Substitutions in a minibinder designed against proansamycin X synthase

Target, proansamycin X synthase from Actinomycetes: MFDPAAYLATLGLAAPERPDPAALRRLHLEHVRRLPYDNAHWIGSGRAGLVAADIDLDASFDRIVRDRRGGNCLELAGSFHRLLGALGFDAHLLGAALREPDGRFSTADAHMLVGVRFGADLWLADVGFAGPGFIEPLRVAPEEVEQYGVAYRVPVDATGRYVVERRPKGGAWQPLYRFADRPRRFADWYAGVGGAGCTPDGRLLEPTSVMRSRATGNGQRVLVGRLLTTVEDGAQSTRVLVAAADLAAAVHEITEGAGDDVPA

Starting binder, 86 residues: STIITLGGQRRRVSVEVLAHGINIDTKKPWHRVRLTIANLSNPAEPDVVVEFNVPGNEDDLPLVDGDDSVTVRLFLDGDEADVVRA

Backbone model:
């Protein structure tokens, strides 16, 4: 059963007096620092793929907030969207196409995030991105901003879509995903849409690896199988964890113990 | 493949290219690779297998030094990190 007061308590926050950008920042920051991305419960589930109908957001709330076990992008974005609505924010769900290695964006909107309106401004809240991403809400604007040493910007591409771009310290700009500012309903996610990243009947394909991530005080840790990426004050490094004990330690740290029974 | 000593044991590091192409924005090549690490000193230990893209995430990830090799960082026993040419 969804409970905004319990959600806020888990984030260590009081109900905000106003649904303003400062309140959104506090909610987002505590969310990504306290509640991990963790898709382990979907990997090897026997499902051919996922649609919104497979996800009960009340069950997701219990898993993410009560049990601290994390969730995938749909569960995290869907739950956070419910919280923001309950707190009076003008929030809507956005579908985003992921950047592929060939430089194209995926045909399917495989990622879900939250857009929040403050007057004429659109801000992004993304508490469900598995990879390295922004930790505080990001205003949709082409100008560069910095979060904990990492640069971000949101230009418009030639097709009129917004592209979230990231540059770690000493690195090059890399597109993460792009979206149209078109509000979506959770229940309608992938309803009958086929294509790359989906089964023929329009279900989102499962990733092949368990992914876990959580923000820290100065960055984040991202684990994909045995590949660990650490971001600290914008400095990003990646390594392969060879020993089972090293993998278990990384899972324990990212999930604060909740993932110990399914290390990868 | 190459053979290294890591954690006092001999290991075979192998790289397989699963897919490749040219990034349409950067005009640079990209590869999808599978890295396999086999413990030759203890063959009963399951292989370590990891897949990742190179250089699409190059800034922070294993480096490719030429068309037929991958440089990777391996982590064992806490703070240790090695750069290995596979």
């Amino acid at each position: 059963m969804f409970d905004p007061a319990a959600y806020l308590a888990t984030l260590g926050l009081a109900a905000p007096e106003r649904p303003d950008p400062a309140a959104l920042r506090r909610l987002h920051l505590e969310h990504v620092r306290r509640l991990p991305y963790d898709n382990a419960h979907w990997i090897g589930s026997g499902r051919a793929g996922l649609v919104a109908a497979d996800i009960d957001l009340d069950a997701s709330f219990d898993r993410i907030v009560r049990d601290r076990r994390g969730g995938n992008c749909l569960e995290l974005a869907g739950s956070f969207h419910r919280l923001l609505g309950a707190l009076g924010f003008d929030a809507h769900l956005l579908g985003a196409a992921l950047r592929e290695p060939d430089g194209r964006f995926s045909t399917a909107d495989a990622h879900m995030l939250v857009g929040v309106r403050f007057g004429a401004d659109l801000w992004l809240a993304d508490v469900g991105f598995a990879g390295p991403g922004f930790i505080e809400p990001l205003r949709v604007a082409p100008e560069e901003v910095e979060q904990y040493g990492v640069a971000y910007r949101v230009p418009v591409d030639a097709t009129g879509r917004y592209v979230v771009e990231r540059r770690p310290k000493g690195g090059a700009w890399q597109p993460l995903y792009r979206f149209a500012d078109r509000p979506r309903r959770f229940a309608d996610w992938y309803a009958g849409v086929g294509g790359a990243g989906c089964t023929p009947d329009g279900r989102l394909l499962e990733p092949t690896s368990v992914m876990r991530s959580r923000a820290t005080g100065n960055g984040q840790r991202v684990l994909v199988g045995r590949l660990l990426t650490t971001v600290e004050d914008g400095a990003q490094s990646t390594r392969v964890l060879v020993a089972a004990a090293d993998l278990a330690a990384a899972v324990h740290e990212i999930t604060e113990g909740a993932g110990d029974d399914v290390p990868a | 493949s190459t053979i290294i000593t890591l954690g006092g044991q001999r290991r075979r590091v192998s790289v397989e290219v699963l897919a490749h192409g040219i990034n349409i924005d950067t005009k640079k090549p990209w590869h999808r690779v599978r890295l396999t690490i086999a413990n030759l000193s203890n063959p009963a230990e399951p292989d370590v297998v990891v897949e990742f893209n190179v250089p699409g995430n190059e800034d922070d990830l294993p480096l490719v030094d030429g068309d037929d090799s991958v440089t990777v960082r391996l982590f064992l026993d806490g703070d240790e990190a090695d750069v290995v040419r596979a």

The site had two main parts. Along the target segment from S237 to D246, binder R73 and F75 in strand 6 formed backbone hydrogen bonds with V240 and V242, while binder L6, V48, V50, F52 and L74 covered a hydrophobic patch of L227, V240 and V242. The second part, the target's R99 and its P101 to R104 loop, was held by binder N23, I24, D25, W30 and N53. All structures and changes in binding described here were predicted, and none was measured.

1. Together, N23K, I37F and V48D were predicted to be severely damaging relative to the starting design. Binder N23 had hydrogen-bonded to the backbone of target P101, V48 had rested against target R226 and V242, and I37 had grazed the hydrophobic patch. The candidate could not be placed reliably on the target. Burying an aspartate against V242 may have been costly, but the three effects could not be separated.

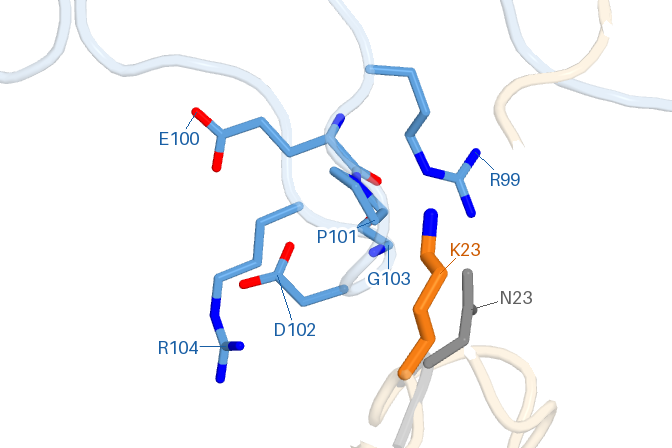
N23K overlaid on the earlier pose, with the old side chain gray, the new one orange and target R99 to R104 blue. The close-ups each come from a single predicted structure, whose polar contacts are dashed; the text counts only contacts that most of the models share.

2. E58R was predicted to be tolerated, with no clear gain, and was not retained. In binder strand 5, the glutamate had made no persistent target contact, and the arginine only brushed target L98 and R99. The position was probably too peripheral for this charge reversal alone to matter.

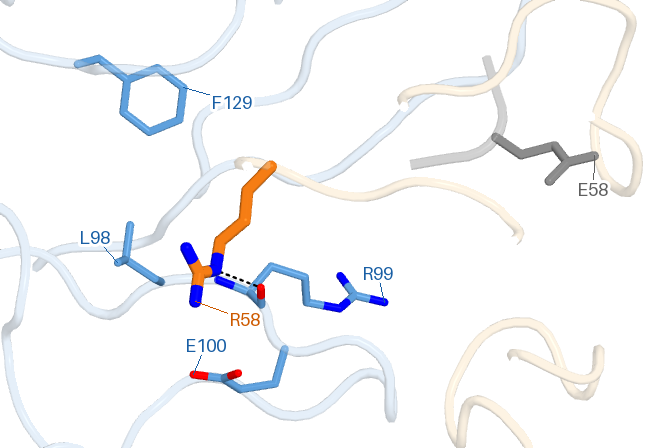
E58R near target L98, R99, E100 and F129, with the old binder overlaid on the new pose.

3. L76W left the expected affinity essentially unchanged, so leucine was kept. Binder L76 had contacted target A243, and the larger tryptophan reached V242 as well. Binder R73 meanwhile lost its packing against target R239, which may have offset the added hydrophobic contact.

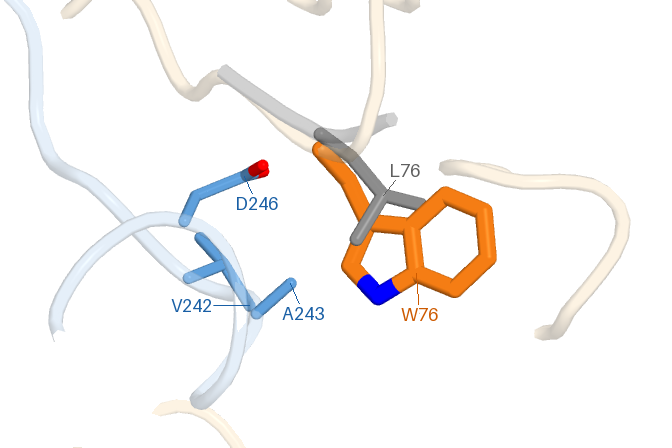
L76W beside target V242, A243 and D246.

4. The predicted effect of I22R was negative. Both the isoleucine and the arginine in binder strand 2 made only marginal contact with target D102, so the contacts did not explain the loss. A β-branched hydrophobic residue may better support the strand that presents N23 and I24.

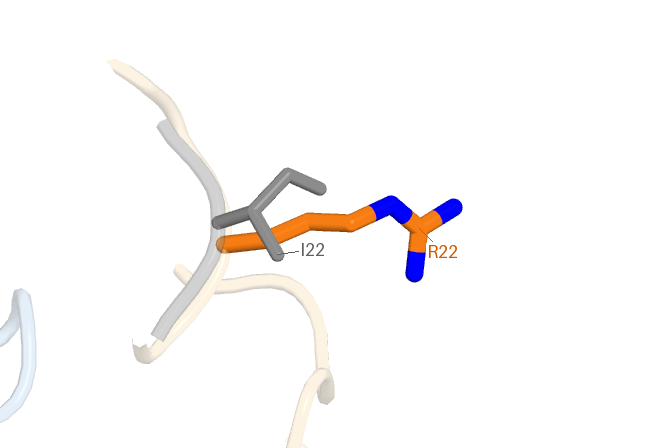
I22R, with no target residue near enough to be shown.

5. The combination of I24N, D60S and L61Y was expected to reduce affinity. Binder N24 kept the backbone hydrogen bond to target D102 but lacked isoleucine's packing against G103 and R104. Binder S60 made a backbone hydrogen bond to target T238 without the earlier contact with S237, and Y61 only skimmed L227 and T238. Binder N53 also left target P101. Thinner packing at both parts of the site was a plausible cause.

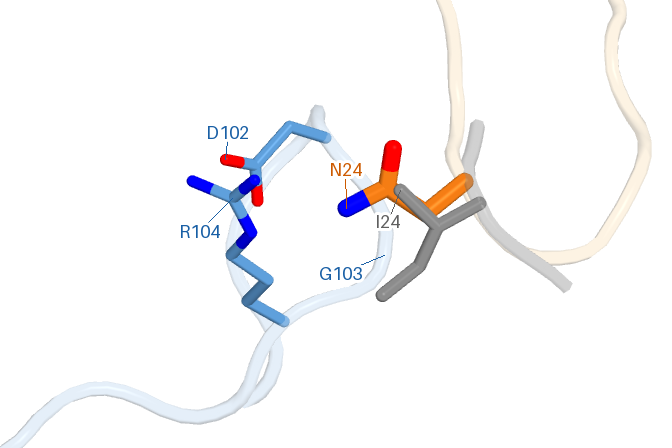
I24N beside target D102, G103 and R104.

6. V48W was predicted to be very harmful. The valine in binder strand 4 had fitted against target R226 and V242, and with tryptophan no dependable bound arrangement emerged. The indole was probably too large for this space. Together with the candidate containing V48D, this suggested a need for a side chain that is both compact and nonpolar.

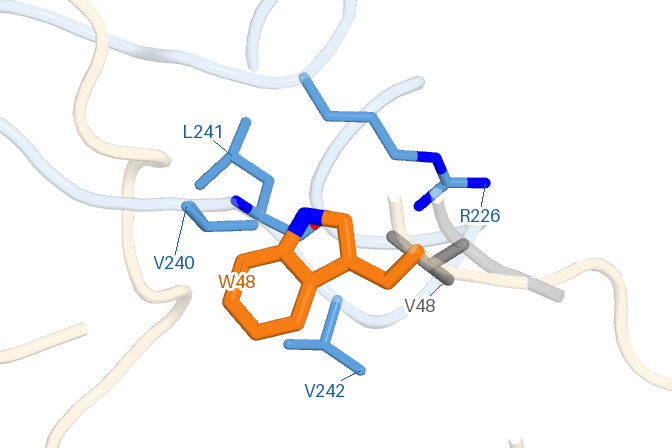
V48W overlaid on the earlier pose, near target R226 and V240 to V242.

7. D59G was predicted to be harmless but offered no advantage and was not adopted. Binder D59 had lain at the fringe of target G171, and glycine made an equally faint contact with Q236. The aspartate side chain apparently contributed little.

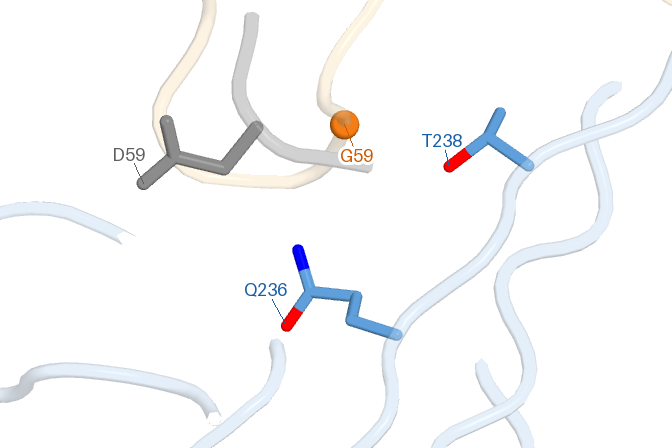
D59G near target Q236 and T238, with the old binder superimposed on the new pose.

8. For I24W, W30H and I37P, the predicted effect was strongly negative. Binder I24 and W30 had together covered target P101 to R104, and the new contacts were unknown because the modelled complex was unreliable. Both loop contacts had changed in size, while proline removed a backbone hydrogen-bond donor from binder strand 3. Either a poorer fit or a disturbed sheet could have been responsible.

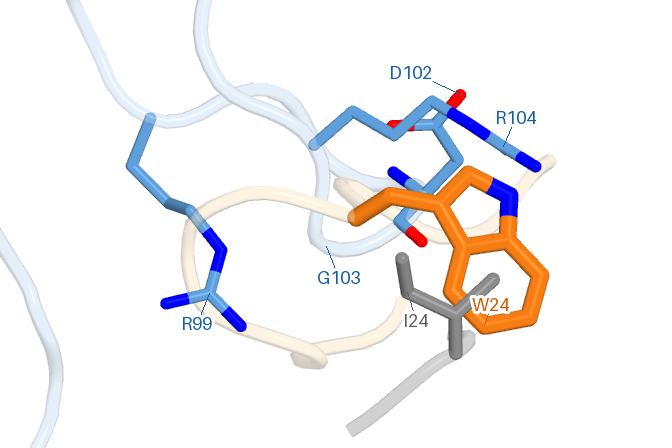
I24W superimposed on the earlier pose, near target R99 and D102 to R104.

9. F75R was expected to reduce affinity sharply. Binder F75 had packed against target R239, L241 and D246 while its backbone paired with V240 and V242. Arginine sustained none of these interactions. The binder shifted, also losing the N23 hydrogen bond to target P101 and the D25 salt bridge to target R99. A positive charge was probably a poor replacement for an aromatic ring lying beside a leucine and another arginine.

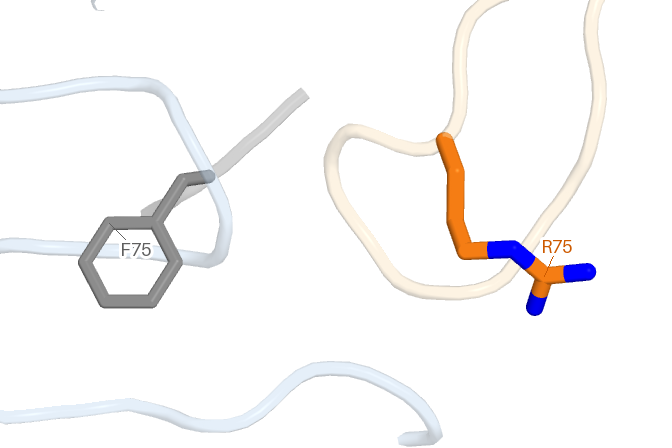
F75R, with the old binder overlaid on the new pose and no target residue within drawing range.

10. A candidate carrying I24D, N53W and L61Q was predicted to be harmful. Aspartate at binder position 24 lost the backbone hydrogen bond to target D102 and retained only glancing contact with the loop, possibly because the two acidic residues repelled each other. Binder W53 contacted target P101 as asparagine had, but W30 no longer did, and Q61 lost leucine's faint contact with target T238. The loop appeared less well held, although no substitution was tested alone.

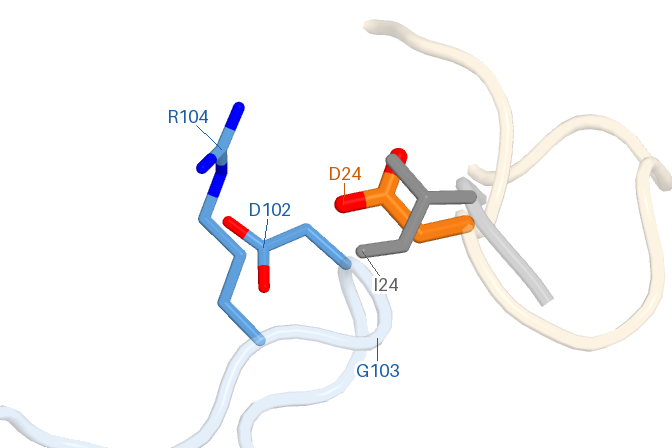
I24D beside target D102, G103 and R104.

11. N23Y was predicted to be highly damaging. The tyrosine lay against target R99, D102 and G103 but did not reproduce asparagine's hydrogen bond to the P101 backbone. Binder I24, W30 and V48 lost contacts with target G103, P101 and V242, respectively, although binder R11 gained one with V242. A small amide appeared to position the loop better than a bulky ring, a reading also compatible with the candidate containing N23K.

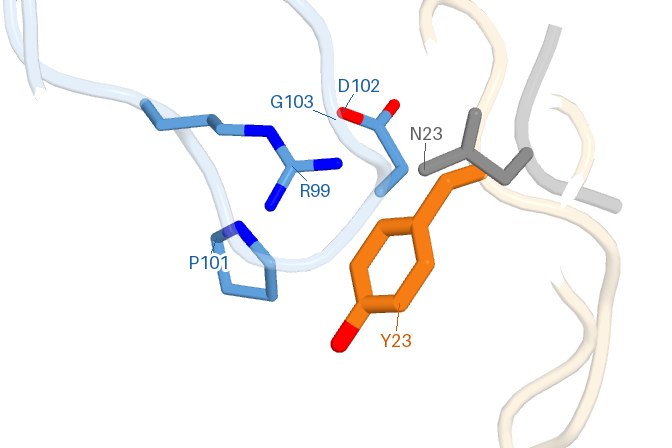
N23Y among target R99, P101, D102 and G103.

12. Combining I37R, F75Y and L76V had a large negative predicted effect. Binder I37 had bordered target V240 and V242, F75 had contacted R239, L241 and D246, and L76 had met A243. No trustworthy placement was obtained for the candidate. A charge near the hydrophobic patch, an added ring hydroxyl and a shorter side chain at position 76 were all possible contributors.

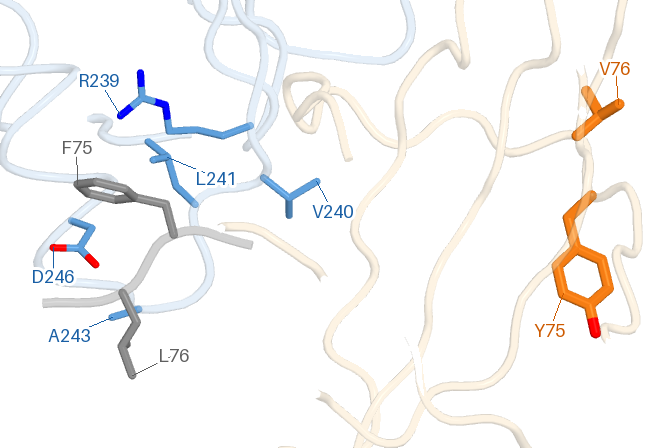
F75Y and L76V overlaid on the earlier pose, near target R239 to L241, A243 and D246.

13. L6M, D25L and D60L together were expected to reduce affinity greatly. Binder M6 lost the contact with target V242, L25 could not form the salt bridge with R99, and L60 touched T238 without hydrogen bonding. The binder moved, with N23 and I24 giving up their hydrogen bonds to the target loop, and N23 and W30 meeting target E206 and P207. The two aspartates may have helped to orient the binder through polar interactions that leucine cannot supply.

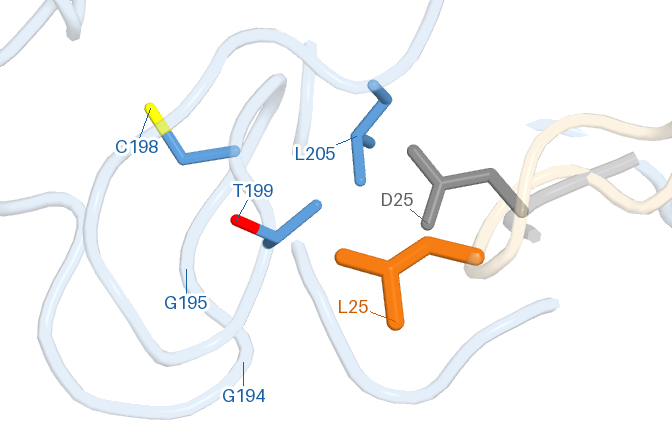
D25L near target G194, G195, C198, T199 and L205, with the old binder overlaid on the new pose.

14. The set I37W, F75L and G78Y was predicted to be damaging. Binder W37 packed more fully against target V240 and V242 than isoleucine had, but L75 kept none of phenylalanine's contacts, and position 78 merely traded a slight contact with target D246 for one with T238. In the shifted complex, binder R73 also lost its backbone pairing with target V240. The extra hydrophobic packing seemingly did not compensate for the loosened strand.

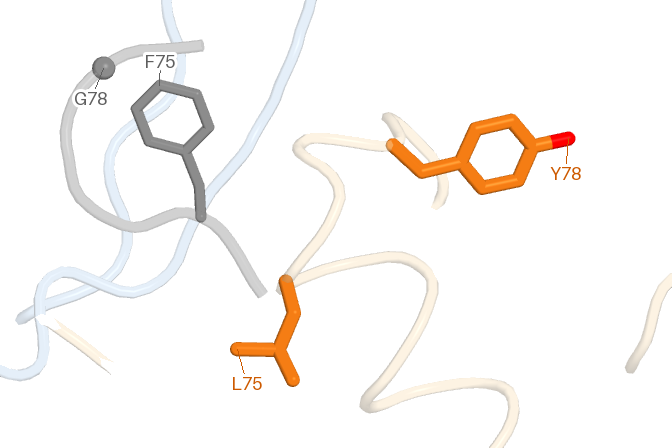
F75L and G78Y, with the old binder superimposed on the new pose and no target residue close enough to show.

15. T71I was predicted to be advantageous and was carried forward in the best design so far. Neither residue at this position in binder strand 6 made lasting contact with the target, and binder N53 lost its contact with target P101, so the interface did not account for the gain. Isoleucine may have improved packing within the binder's own sheet.

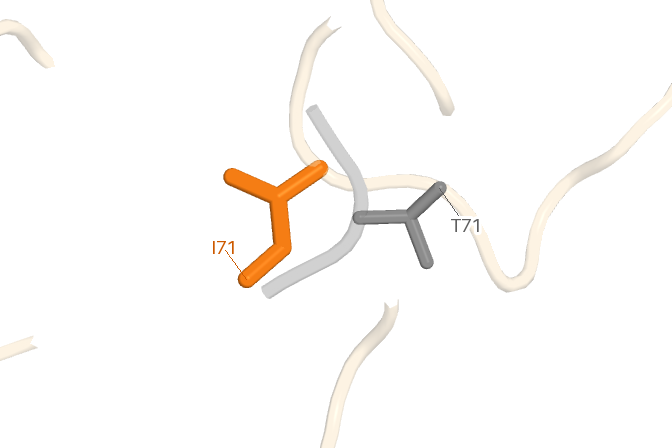
T71I, with no target residue within drawing range.

16. Added to the T71I design, K28E, E58R and R85E were expected to enhance affinity substantially, and all were retained. None of these positions held a steady target contact before or after, yet the binder shifted. Its R11, N53 and L61 gained packing against target V242, P101 and V240, respectively, while R73 lost its backbone pairing with V240 and L74 left the patch. Binder strand 5 took the place of strand 6, with P62 and V64 supplying the backbone hydrogen bonds. Redistributed charge may have favored this arrangement indirectly. E58R alone had been neutral in the starting design, and no single substitution could be credited.

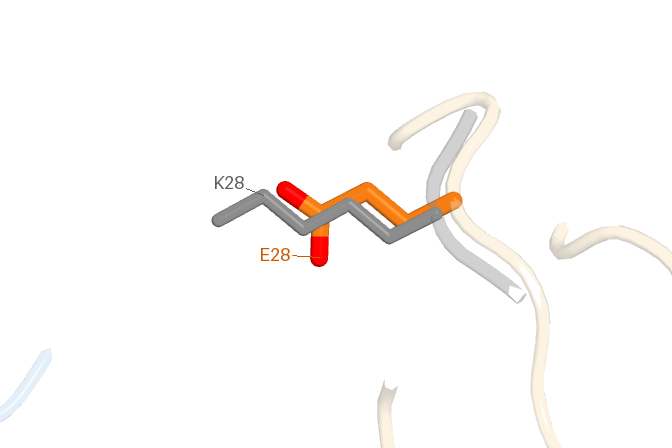
K28E, with no target residue near enough to be drawn.

The best design overall contained K28E, E58R, T71I and R85E and was predicted to bind far better than the starting design.

Final binder: STIITLGGQRRRVSVEVLAHGINIDTKEPWHRVRLTIANLSNPAEPDVVVEFNVPGNRDDLPLVDGDDSVIVRLFLDGDEADVVEA

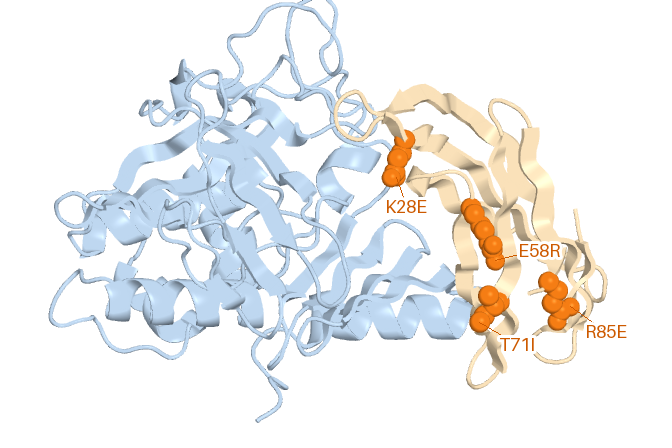
The whole final complex, with the target pale blue, the binder pale orange and the substituted side chains as orange spheres.

Overall, the predictions favored a binder that paired a strand with the backbone of target V240 and V242 and covered the adjoining patch with nonpolar side chains. In the final design, binder P62 and V64 provided the pairing, supported by L6, I37, V48, V50, F52, L61 and L63, with a compact side chain preferred at position 48. Aromatic F75 mattered while strand 6 was the partner but lay outside the final interface. At the target loop, the favored binder residues were a small hydrogen-bonding amide at 23, a branched hydrophobic residue at 24, an acid at 25 facing target R99, and tryptophan at 30 against P101 and D102.

The predictions disfavored bulky rings at binder positions 23 and 48 and, in the starting arrangement, arginine at 22 or 75. Less directly, the combined substitutions argued against placing charge at 37 or 48, introducing proline into strand 3 or removing the acid at 25. The predicted gains came from positions outside direct contact, with the loop-binding and hydrophobic residues left unchanged.